# Reshaping a nanobody against a Zymobacter protein

The target is a predicted membrane protein from Zymobacter, possibly just one domain of it: MTGALVEFTHHDHQDSVYTTRIGLIFRKTLTITAEGLQWKNRFIHFNDIAAIGWGGLYPIYSFIPTGTIYCILLQDDRDRFPTQIVTRRKSVYKKIVEQLWEHACSRLMISLLVGLQHGKRYRFSSAVIDDRGLYISRPRLLRPSEMFYFTWDRVDLWSNNGQLFIGQRNGLFHQLPYASCDNIHLLEAMVSSAIEHGYDQLSQLLK

The starting binder is a nanobody: EVQLVESGGGVVQPGGSLRLSCVASRISRNGLLMAWYRQTPGNQRDWLATISRAGNAVYADSVKGRFTVSRDNAKNTVYLQMNSLRPEDTALYYCRDVFNNYWGQGTLVTVSS

Predicted starting complex, target first:
Amino acid sequence: MTGALVEFTHHDHQDSVYTTRIGLIFRKTLTITAEGLQWKNRFIHFNDIAAIGWGGLYPIYSFIPTGTIYCILLQDDRDRFPTQIVTRRKSVYKKIVEQLWEHACSRLMISLLVGLQHGKRYRFSSAVIDDRGLYISRPRLLRPSEMFYFTWDRVDLWSNNGQLFIGQRNGLFHQLPYASCDNIHLLEAMVSSAIEHGYDQLSQLLK
Amino acid sequence: EVQLVESGGGVVQPGGSLRLSCVASRISRNGLLMAWYRQTPGNQRDWLATISRAGNAVYADSVKGRFTVSRDNAKNTVYLQMNSLRPEDTALYYCRDVFNNYWGQGTLVTVSS
């Protein structure tokens, strides 16, 4: 069992179009098709998405919590800025995340694993990885940062307050926000699965 | 719980074709990646192909051009189309939900004159 995948429903047995309206005063239409998302006069093709993030935000006004706001961020290769979809409706948020896993995240995962198999390194926010491990910098006063490398068998993952922690619980670690256009959910799914399987190379998830 | 059931194996002459199916039963959480393997007695399982939920596929060099993996997510089914079969393709064929690490029981393919 992994926490990285949303349970898929298979109630749709033809090309489905999901349409809903989001907002309080200026409600905007969200439309999801098999090819992509229509939001705020833009159509974002799933195949053009390079970076994704999503998560809950807990805004507080005058020390009073106001409930959860759900945020989805999508970065197209051609756009300077990510598209942001914000809603308080958990059902809409879950539907979007489900569709992202179905169409975009699964594609990106294959691409990442193939690249790792061929020796590429990838950056997820502050975290740099290769097929066998994780790089972590330690800042030093008045000196260049010291770089460390940990093989996957020496890496832990844990979550707190909307962030993924990756590294060593009693040592060096990265703190990575899920709600950012940095593919943190993909990193989590890939690394947690490889560690659970006892793999020393992430690309072993392909074979 | 997810169970994977392979089917479509059988006896076929060299040069023939077969299509294998792998159906995920019950609570069908088809994983992000699904894969096909084969195994002969006394040997390790050989990886053949992996397919993403979106349909992107990668293949082992030994089967590239002869085997094609596909999936129908509405039916929770993954397929392996095997063409130009050879006697060395005789094996027990398995599907796998990679991220959840579920394996099927296998389906036997025999390529024989």

The site is mostly helical, with residues numbered sequentially along each chain, not by an antibody scheme. The binder's CDR1 and CDR2 face the target helix carrying Glu102, Ser106, Met109 and Ile110. CDR3 and part of the framework meet the target's final stretch, from Ala189 to Lys207.

All structures and effects here are computed, and none has been confirmed by experiment. Each candidate is made from and compared with the baseline, the best design so far, and its mutations carry forward only if it becomes the new baseline.

## 1. Leu32 and Leu33

The CDR1 pair p.Leu32Phe/p.Leu33Pro is predicted to diminish binding sharply. In the baseline, Leu32 rests against the target's Trp101, Ser106 and Met109, and Leu33 against its Ile110. The candidate has no reliable placement on the target. A bulkier ring or a proline-constrained backbone could each disturb this largely hydrophobic fit.

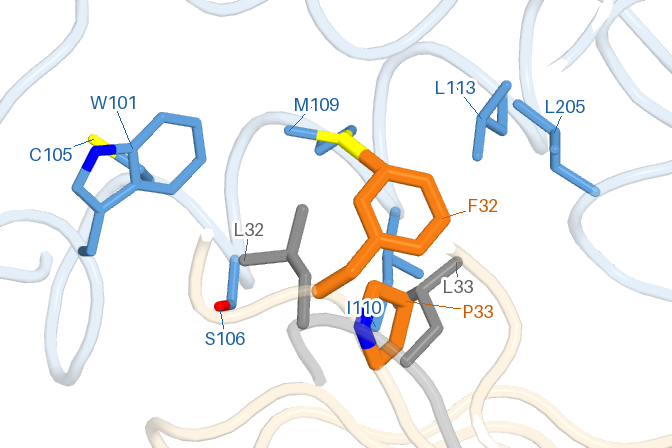
Binder mutations p.Leu32Phe/p.Leu33Pro by target Trp101, Met109 and Ile110, with old side chains gray, new ones orange and target residues blue. These views use one predicted model apiece and draw its polar contacts as dashes; the text goes by what most predictions agree on, which may be fewer bonds.

## 2. Ser52 and Ala54

With p.Ser52Thr/p.Ala54Ser in CDR2, predicted affinity falls steeply. Ser52 normally touches the target's Ser106 and Ile110, while Ala54 meets target His103 and hydrogen-bonds through its backbone to Ser106. Each mutation adds just one heavy atom, yet no convincing complex emerges, which may mean the loop has little room against the helix.

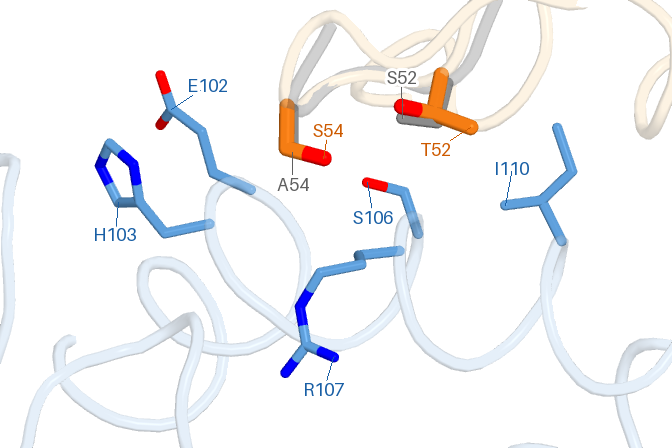
p.Ser52Thr/p.Ala54Ser beside target His103, Ser106 and Ile110.

## 3. Ser52 and Phe99

Combining p.Ser52Pro/p.Phe99Asp is predicted to be severely damaging. CDR3's Phe99 sits among the target's Met109, Ala189, Met190, Ser193 and Leu205, and the candidate's binding mode is unresolved. A carboxylate would be costly to bury in such nonpolar surroundings, though the CDR2 proline may share the blame.

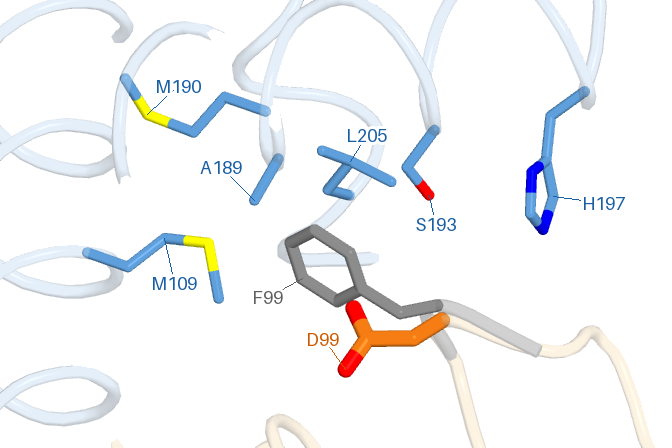
p.Phe99Asp among target Met109, Ala189, Met190 and Leu205.

## 4. Leu33 and Asn100

The mutations p.Leu33Arg/p.Asn100Gly are expected to hurt badly. The model cannot settle on a complex. Asn100 has no consistent target contact to lose, so I suspect the charge placed beside target Ile110, but glycine could also loosen CDR3.

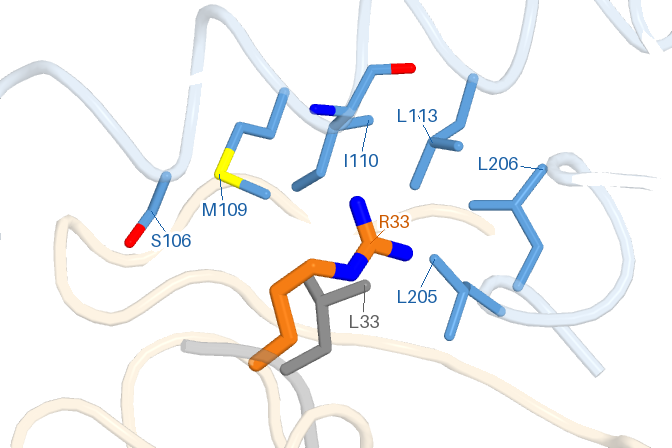
p.Leu33Arg near target Met109, Ile110 and Leu113.

## 5. Phe99

On its own, p.Phe99Tyr is predicted to be deleterious. Tyr99 still touches the target's Met109, Ala189 and Ser193, and adds hydrogen bonds to the Ala189 backbone and, through its own backbone, to Ser193 and His197. However, it leaves target Met190 and Leu205, and the nanobody shifts. Binder Leu33 picks up Leu205, but Arg96 and Val98 lose their bonds to target His197, and Trp47 its packing on target Leu206. The rearrangement apparently costs more than it returns.

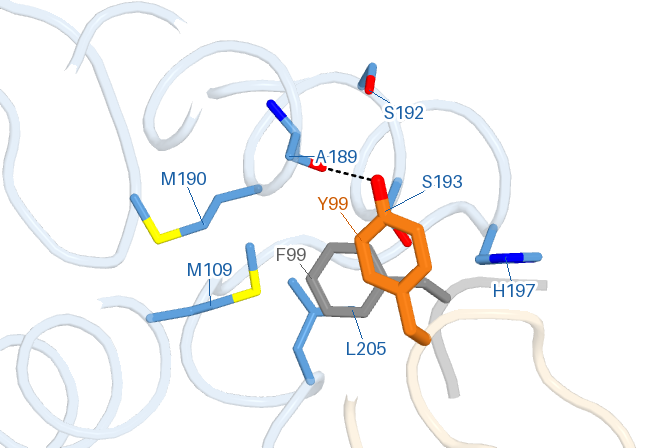
p.Phe99Tyr beside target Met109, Ala189, Ser193 and His197.

## 6. Gly31 and Val98

Predicted affinity drops far below the baseline with p.Gly31Asn/p.Val98Phe. CDR3's Val98 lies against target Leu205, its backbone bonded to target His197, while CDR1's Gly31 has no lasting contact. No dependable pose results. The ring may crowd CDR3, or CDR1 may need glycine's backbone freedom.

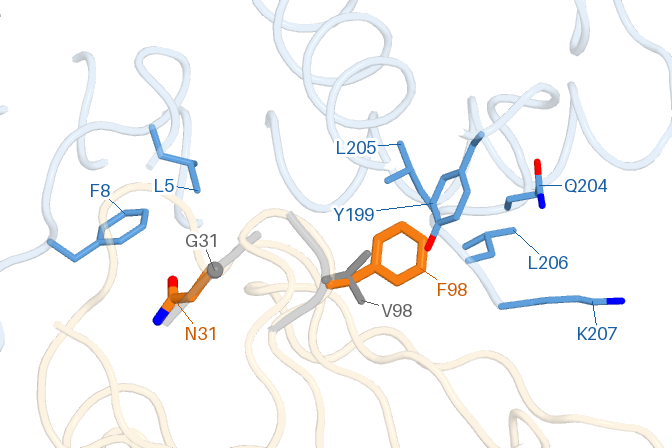
p.Gly31Asn/p.Val98Phe laid onto the baseline pose, near target Phe8, Tyr199 and Leu205.

## 7. Arg53 and Asn56

In CDR2, p.Arg53Phe/p.Asn56Trp is predicted to diminish binding. Phe53 stays against target Glu102 but cannot form arginine's salt bridge, and Trp56 takes over asparagine's contact with target Arg107. The pose moves. This candidate alone cannot separate the lost charge from the added bulk.

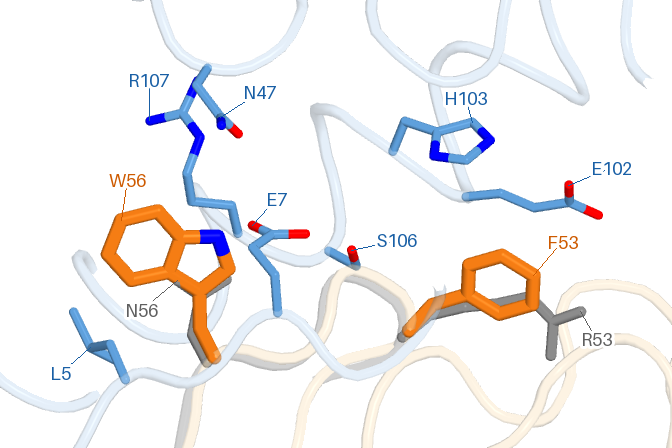
p.Arg53Phe/p.Asn56Trp beside target Glu102, His103 and Arg107.

## 8. Arg96

The CDR3 mutation p.Arg96Asn is expected to hurt. Arg96 hydrogen-bonds to the target's His197 and Tyr199, whereas Asn96 holds no steady contact, presumably because it is too short. As the nanobody shifts, its Tyr37 gains a bond to the backbone of target Lys207, seemingly too little to compensate.

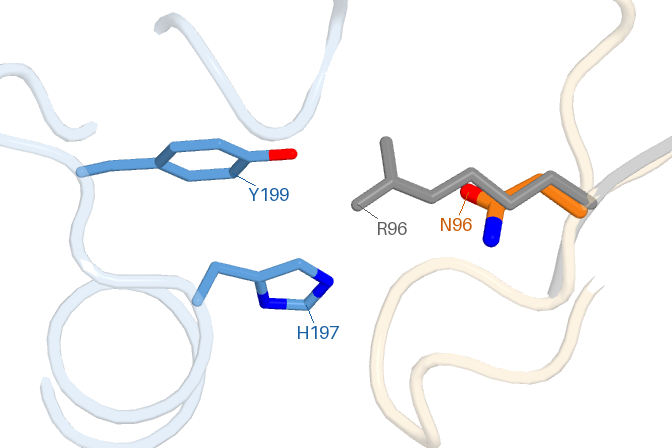
p.Arg96Asn facing target His197 and Tyr199.

## 9. Ser52 and Arg96

Together, p.Ser52Pro/p.Arg96Lys are predicted to be strongly deleterious. Pro52 preserves the contacts with target Ser106 and Ile110. Lys96 keeps the bond to target Tyr199 but trades His197 for the Lys207 backbone, which binder Tyr37 also reaches. In the shifted pose, binder Val58 gains target Ile110 and Asn56 leaves target Arg107. These exchanges do not explain so large a loss.

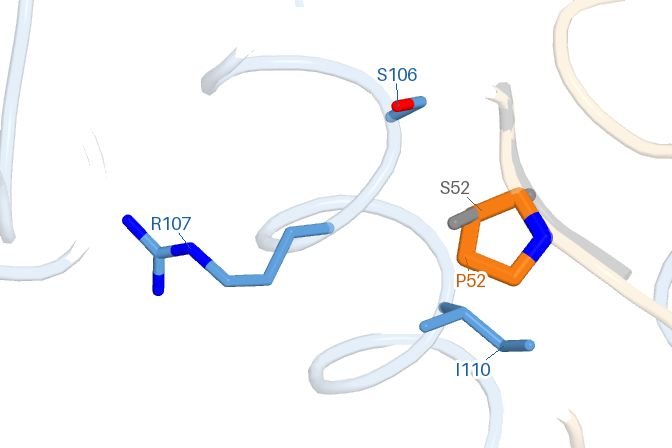
p.Ser52Pro against target Ser106, Arg107 and Ile110.

## 10. Leu32

The single CDR1 mutation p.Leu32Ser is predicted to be highly damaging. No credible complex forms in the model, and here the responsible position is unambiguous. Small, polar serine probably cannot replace leucine's hydrophobic packing against the target's Trp101 and Met109.

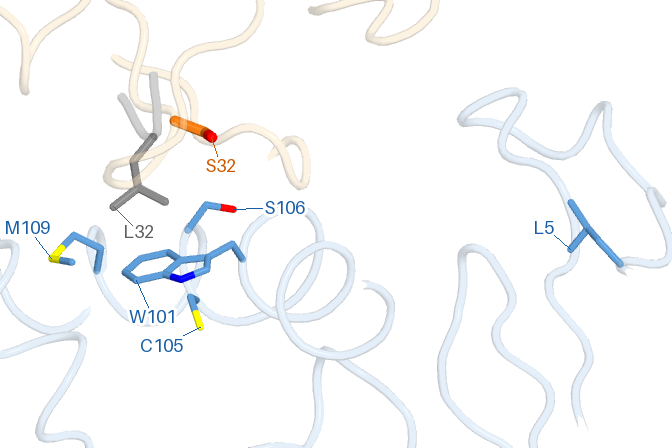
p.Leu32Ser beside target Trp101, Ser106 and Met109.

## 11. Arg53

Taken alone, p.Arg53Phe is predicted to boost binding, and it becomes the baseline. Phe53 leans on target Glu102 without a salt bridge, the pose adjusts, and binder Leu32 slips off target Ser106. Those contacts do not explain the gain. The comparison does implicate Trp56 in candidate 7, at least alongside Phe53.

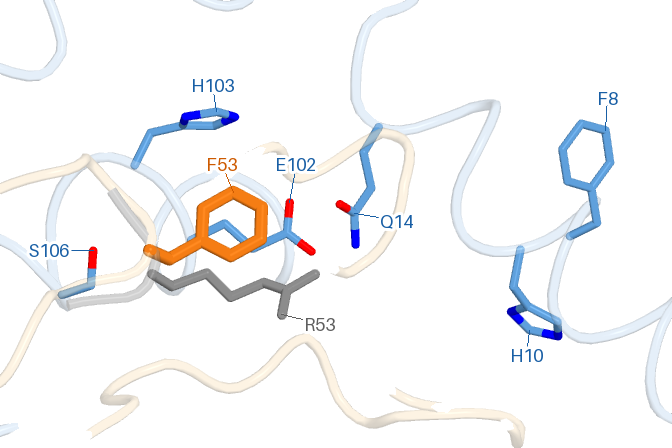
p.Arg53Phe near target Phe8, Glu102 and His103.

## 12. Val58 and Phe99

The pair p.Val58Leu/p.Phe99Tyr is expected to hurt severely. In the baseline, CDR2's Val58 only grazes the target's Ile110, Val114 and Leu206, and Phe99 contacts its Met109, Ala189 and Ser193. The candidate cannot be placed with confidence. Leucine may be too long here, but Tyr99 has already been unfavorable once, so the cause remains open.

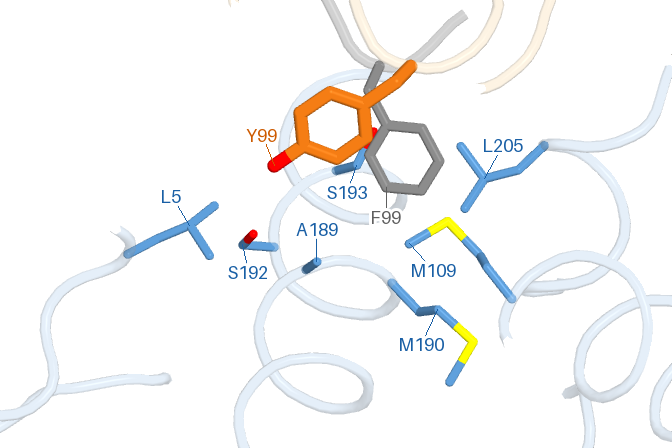
p.Phe99Tyr near target Met109, Ala189 and Ser193.

## 13. Val98 and Phe99

Predicted affinity rises with p.Val98Pro/p.Phe99Tyr, making this the new baseline. Pro98 keeps valine's contact with target Leu205, while its backbone bond moves from target His197 to Tyr199. Tyr99 exchanges target Met109 for Leu205, retains Ala189 and Ser193, and bonds through its backbone to Ser193 and His197.

The nanobody resettles, bringing Leu33 onto target Met109 and Leu205, and Thr50 onto target Leu206. Binder Tyr37 loses its packing on Lys207, Trp47 its packing on Leu206, and Arg96 its bond to His197. Proline may shape CDR3 so that tyrosine fits, although Pro98 is never tested alone.

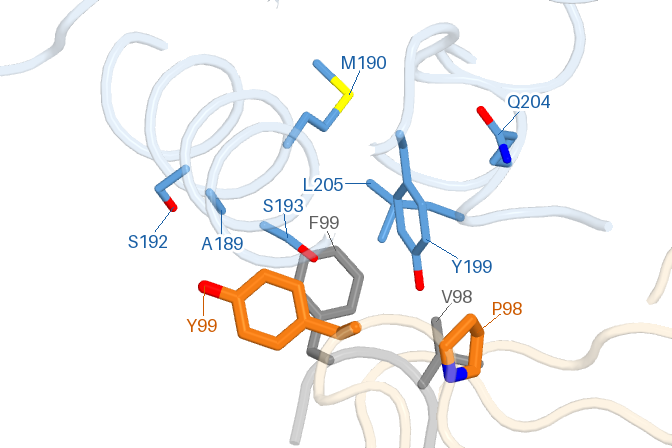
p.Val98Pro/p.Phe99Tyr among target Ala189, Ser193, Tyr199 and Leu205.

## 14. Asn30 and Thr50

Introducing p.Asn30Ser/p.Thr50Arg is predicted to diminish binding greatly. CDR1's Asn30 now hydrogen-bonds to target Glu102, and CDR2's Thr50 both touches target Leu206 and bonds to its backbone. The candidate's pose is uncertain. A long, charged arginine seems ill suited to threonine's close fit, though both mutations could contribute.

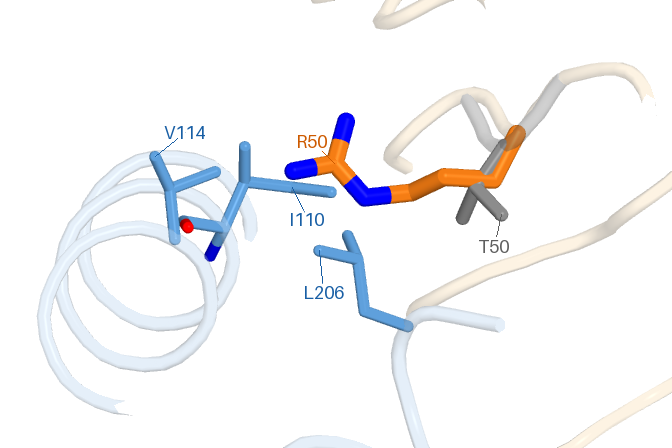
p.Thr50Arg laid onto the baseline pose, near target Ile110, Val114 and Leu206.

## 15. Asn30 and Phe53

The combination p.Asn30Gly/p.Phe53Val is predicted to be neutral, so the baseline stands. Gly30 gives up the bond to target Glu102, which Val53 still touches. Binder Asn101 gains target Tyr199 as Leu33 loses target Met109. Neither the Asn30 bond nor a ring at 53 appears essential, which points toward Arg50 as the problem in candidate 14.

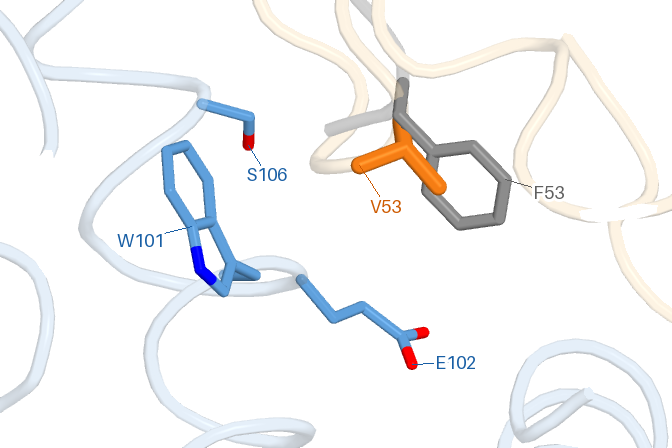
p.Phe53Val near target Trp101, Glu102 and Ser106.

## 16. Leu33

With p.Leu33Thr alone, predicted affinity falls dramatically. Baseline Leu33 spans the target's Met109, Ile110 and Leu205, linking the two parts of the site, and the candidate finds no trustworthy pose. Threonine is probably too short and polar for that job. Proline and arginine, tried earlier in pairs, are also poor mimics of leucine.

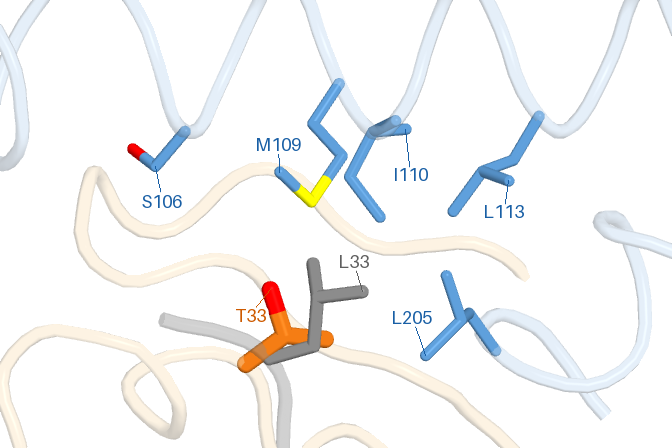
p.Leu33Thr laid onto the baseline pose, by target Met109, Ile110 and Leu205.

## 17. Arg29 and Phe53

The pair p.Arg29Trp/p.Phe53Arg is predicted to be beneficial and becomes the baseline. Arg53 restores the salt bridge to target Glu102, which the binder's framework Asn73 now hydrogen-bonds as well. In CDR1, neither Arg29 nor Trp29 holds a steady target contact. The salt bridge is a tempting explanation, but removing it was favorable in candidate 11. Its value may depend on the remodelled CDR3, or Trp29 may act indirectly.

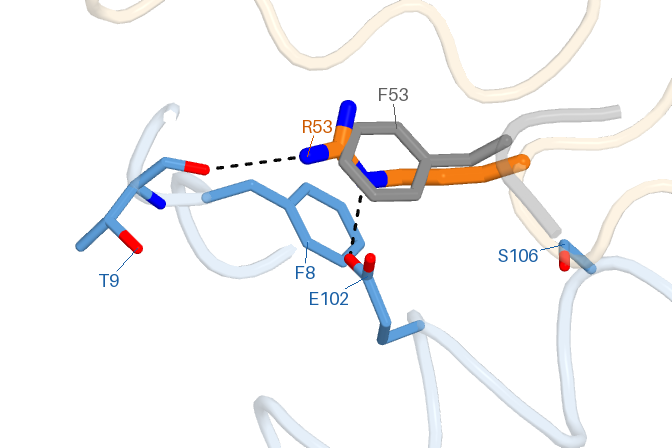
p.Phe53Arg near target Phe8, Glu102 and Ser106.

## The resulting design

The best design overall is candidate 17: EVQLVESGGGVVQPGGSLRLSCVASRISWNGLLMAWYRQTPGNQRDWLATISRAGNAVYADSVKGRFTVSRDNAKNTVYLQMNSLRPEDTALYYCRDPYNNYWGQGTLVTVSS

It differs from the start by p.Arg29Trp/p.Val98Pro/p.Phe99Tyr, position 53 having returned to arginine. Its interface is modelled with confidence, and its predicted binding is far stronger than the starting nanobody's.

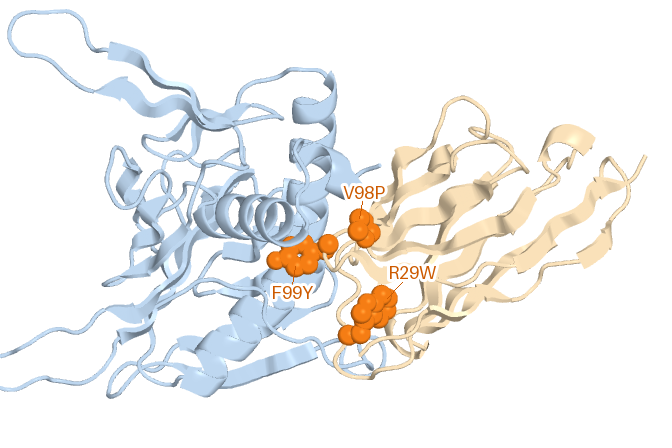
The final complex, with the target pale blue, the binder pale orange and side chains that differ from the start as orange spheres.

## What the target wants

The predictions favor a hydrophobic center, with binder Leu32 against target Trp101 and Met109, and Leu33 across target Met109, Ile110 and Leu205. A smaller polar residue at either position is heavily penalized.

In CDR3, they favor an aromatic residue at 99, facing target Ala189, Ser193 and Leu205, with tyrosine preferred only in company with Pro98. The backbone of that pair bonds to target Ser193, His197 and Tyr199. Position 96 appears to need a long hydrogen-bond donor such as arginine to reach Tyr199.

Binder Trp47 and Thr50 hold the backbone of target Leu206, while compact Ser52 and Ala54 fit against the helix around target Ser106. Position 53 is more permissive, with arginine, phenylalanine and valine each accommodated beside target Glu102 in some background.

The predictions argue against tryptophan at 56 and, on evidence from paired mutations only, against charge at 33 or 99 and added bulk at 50, 52, 54, 58 or 98. They also caution against counting on an extra hydrogen bond or salt bridge, whose benefit seems to depend on how the whole nanobody sits.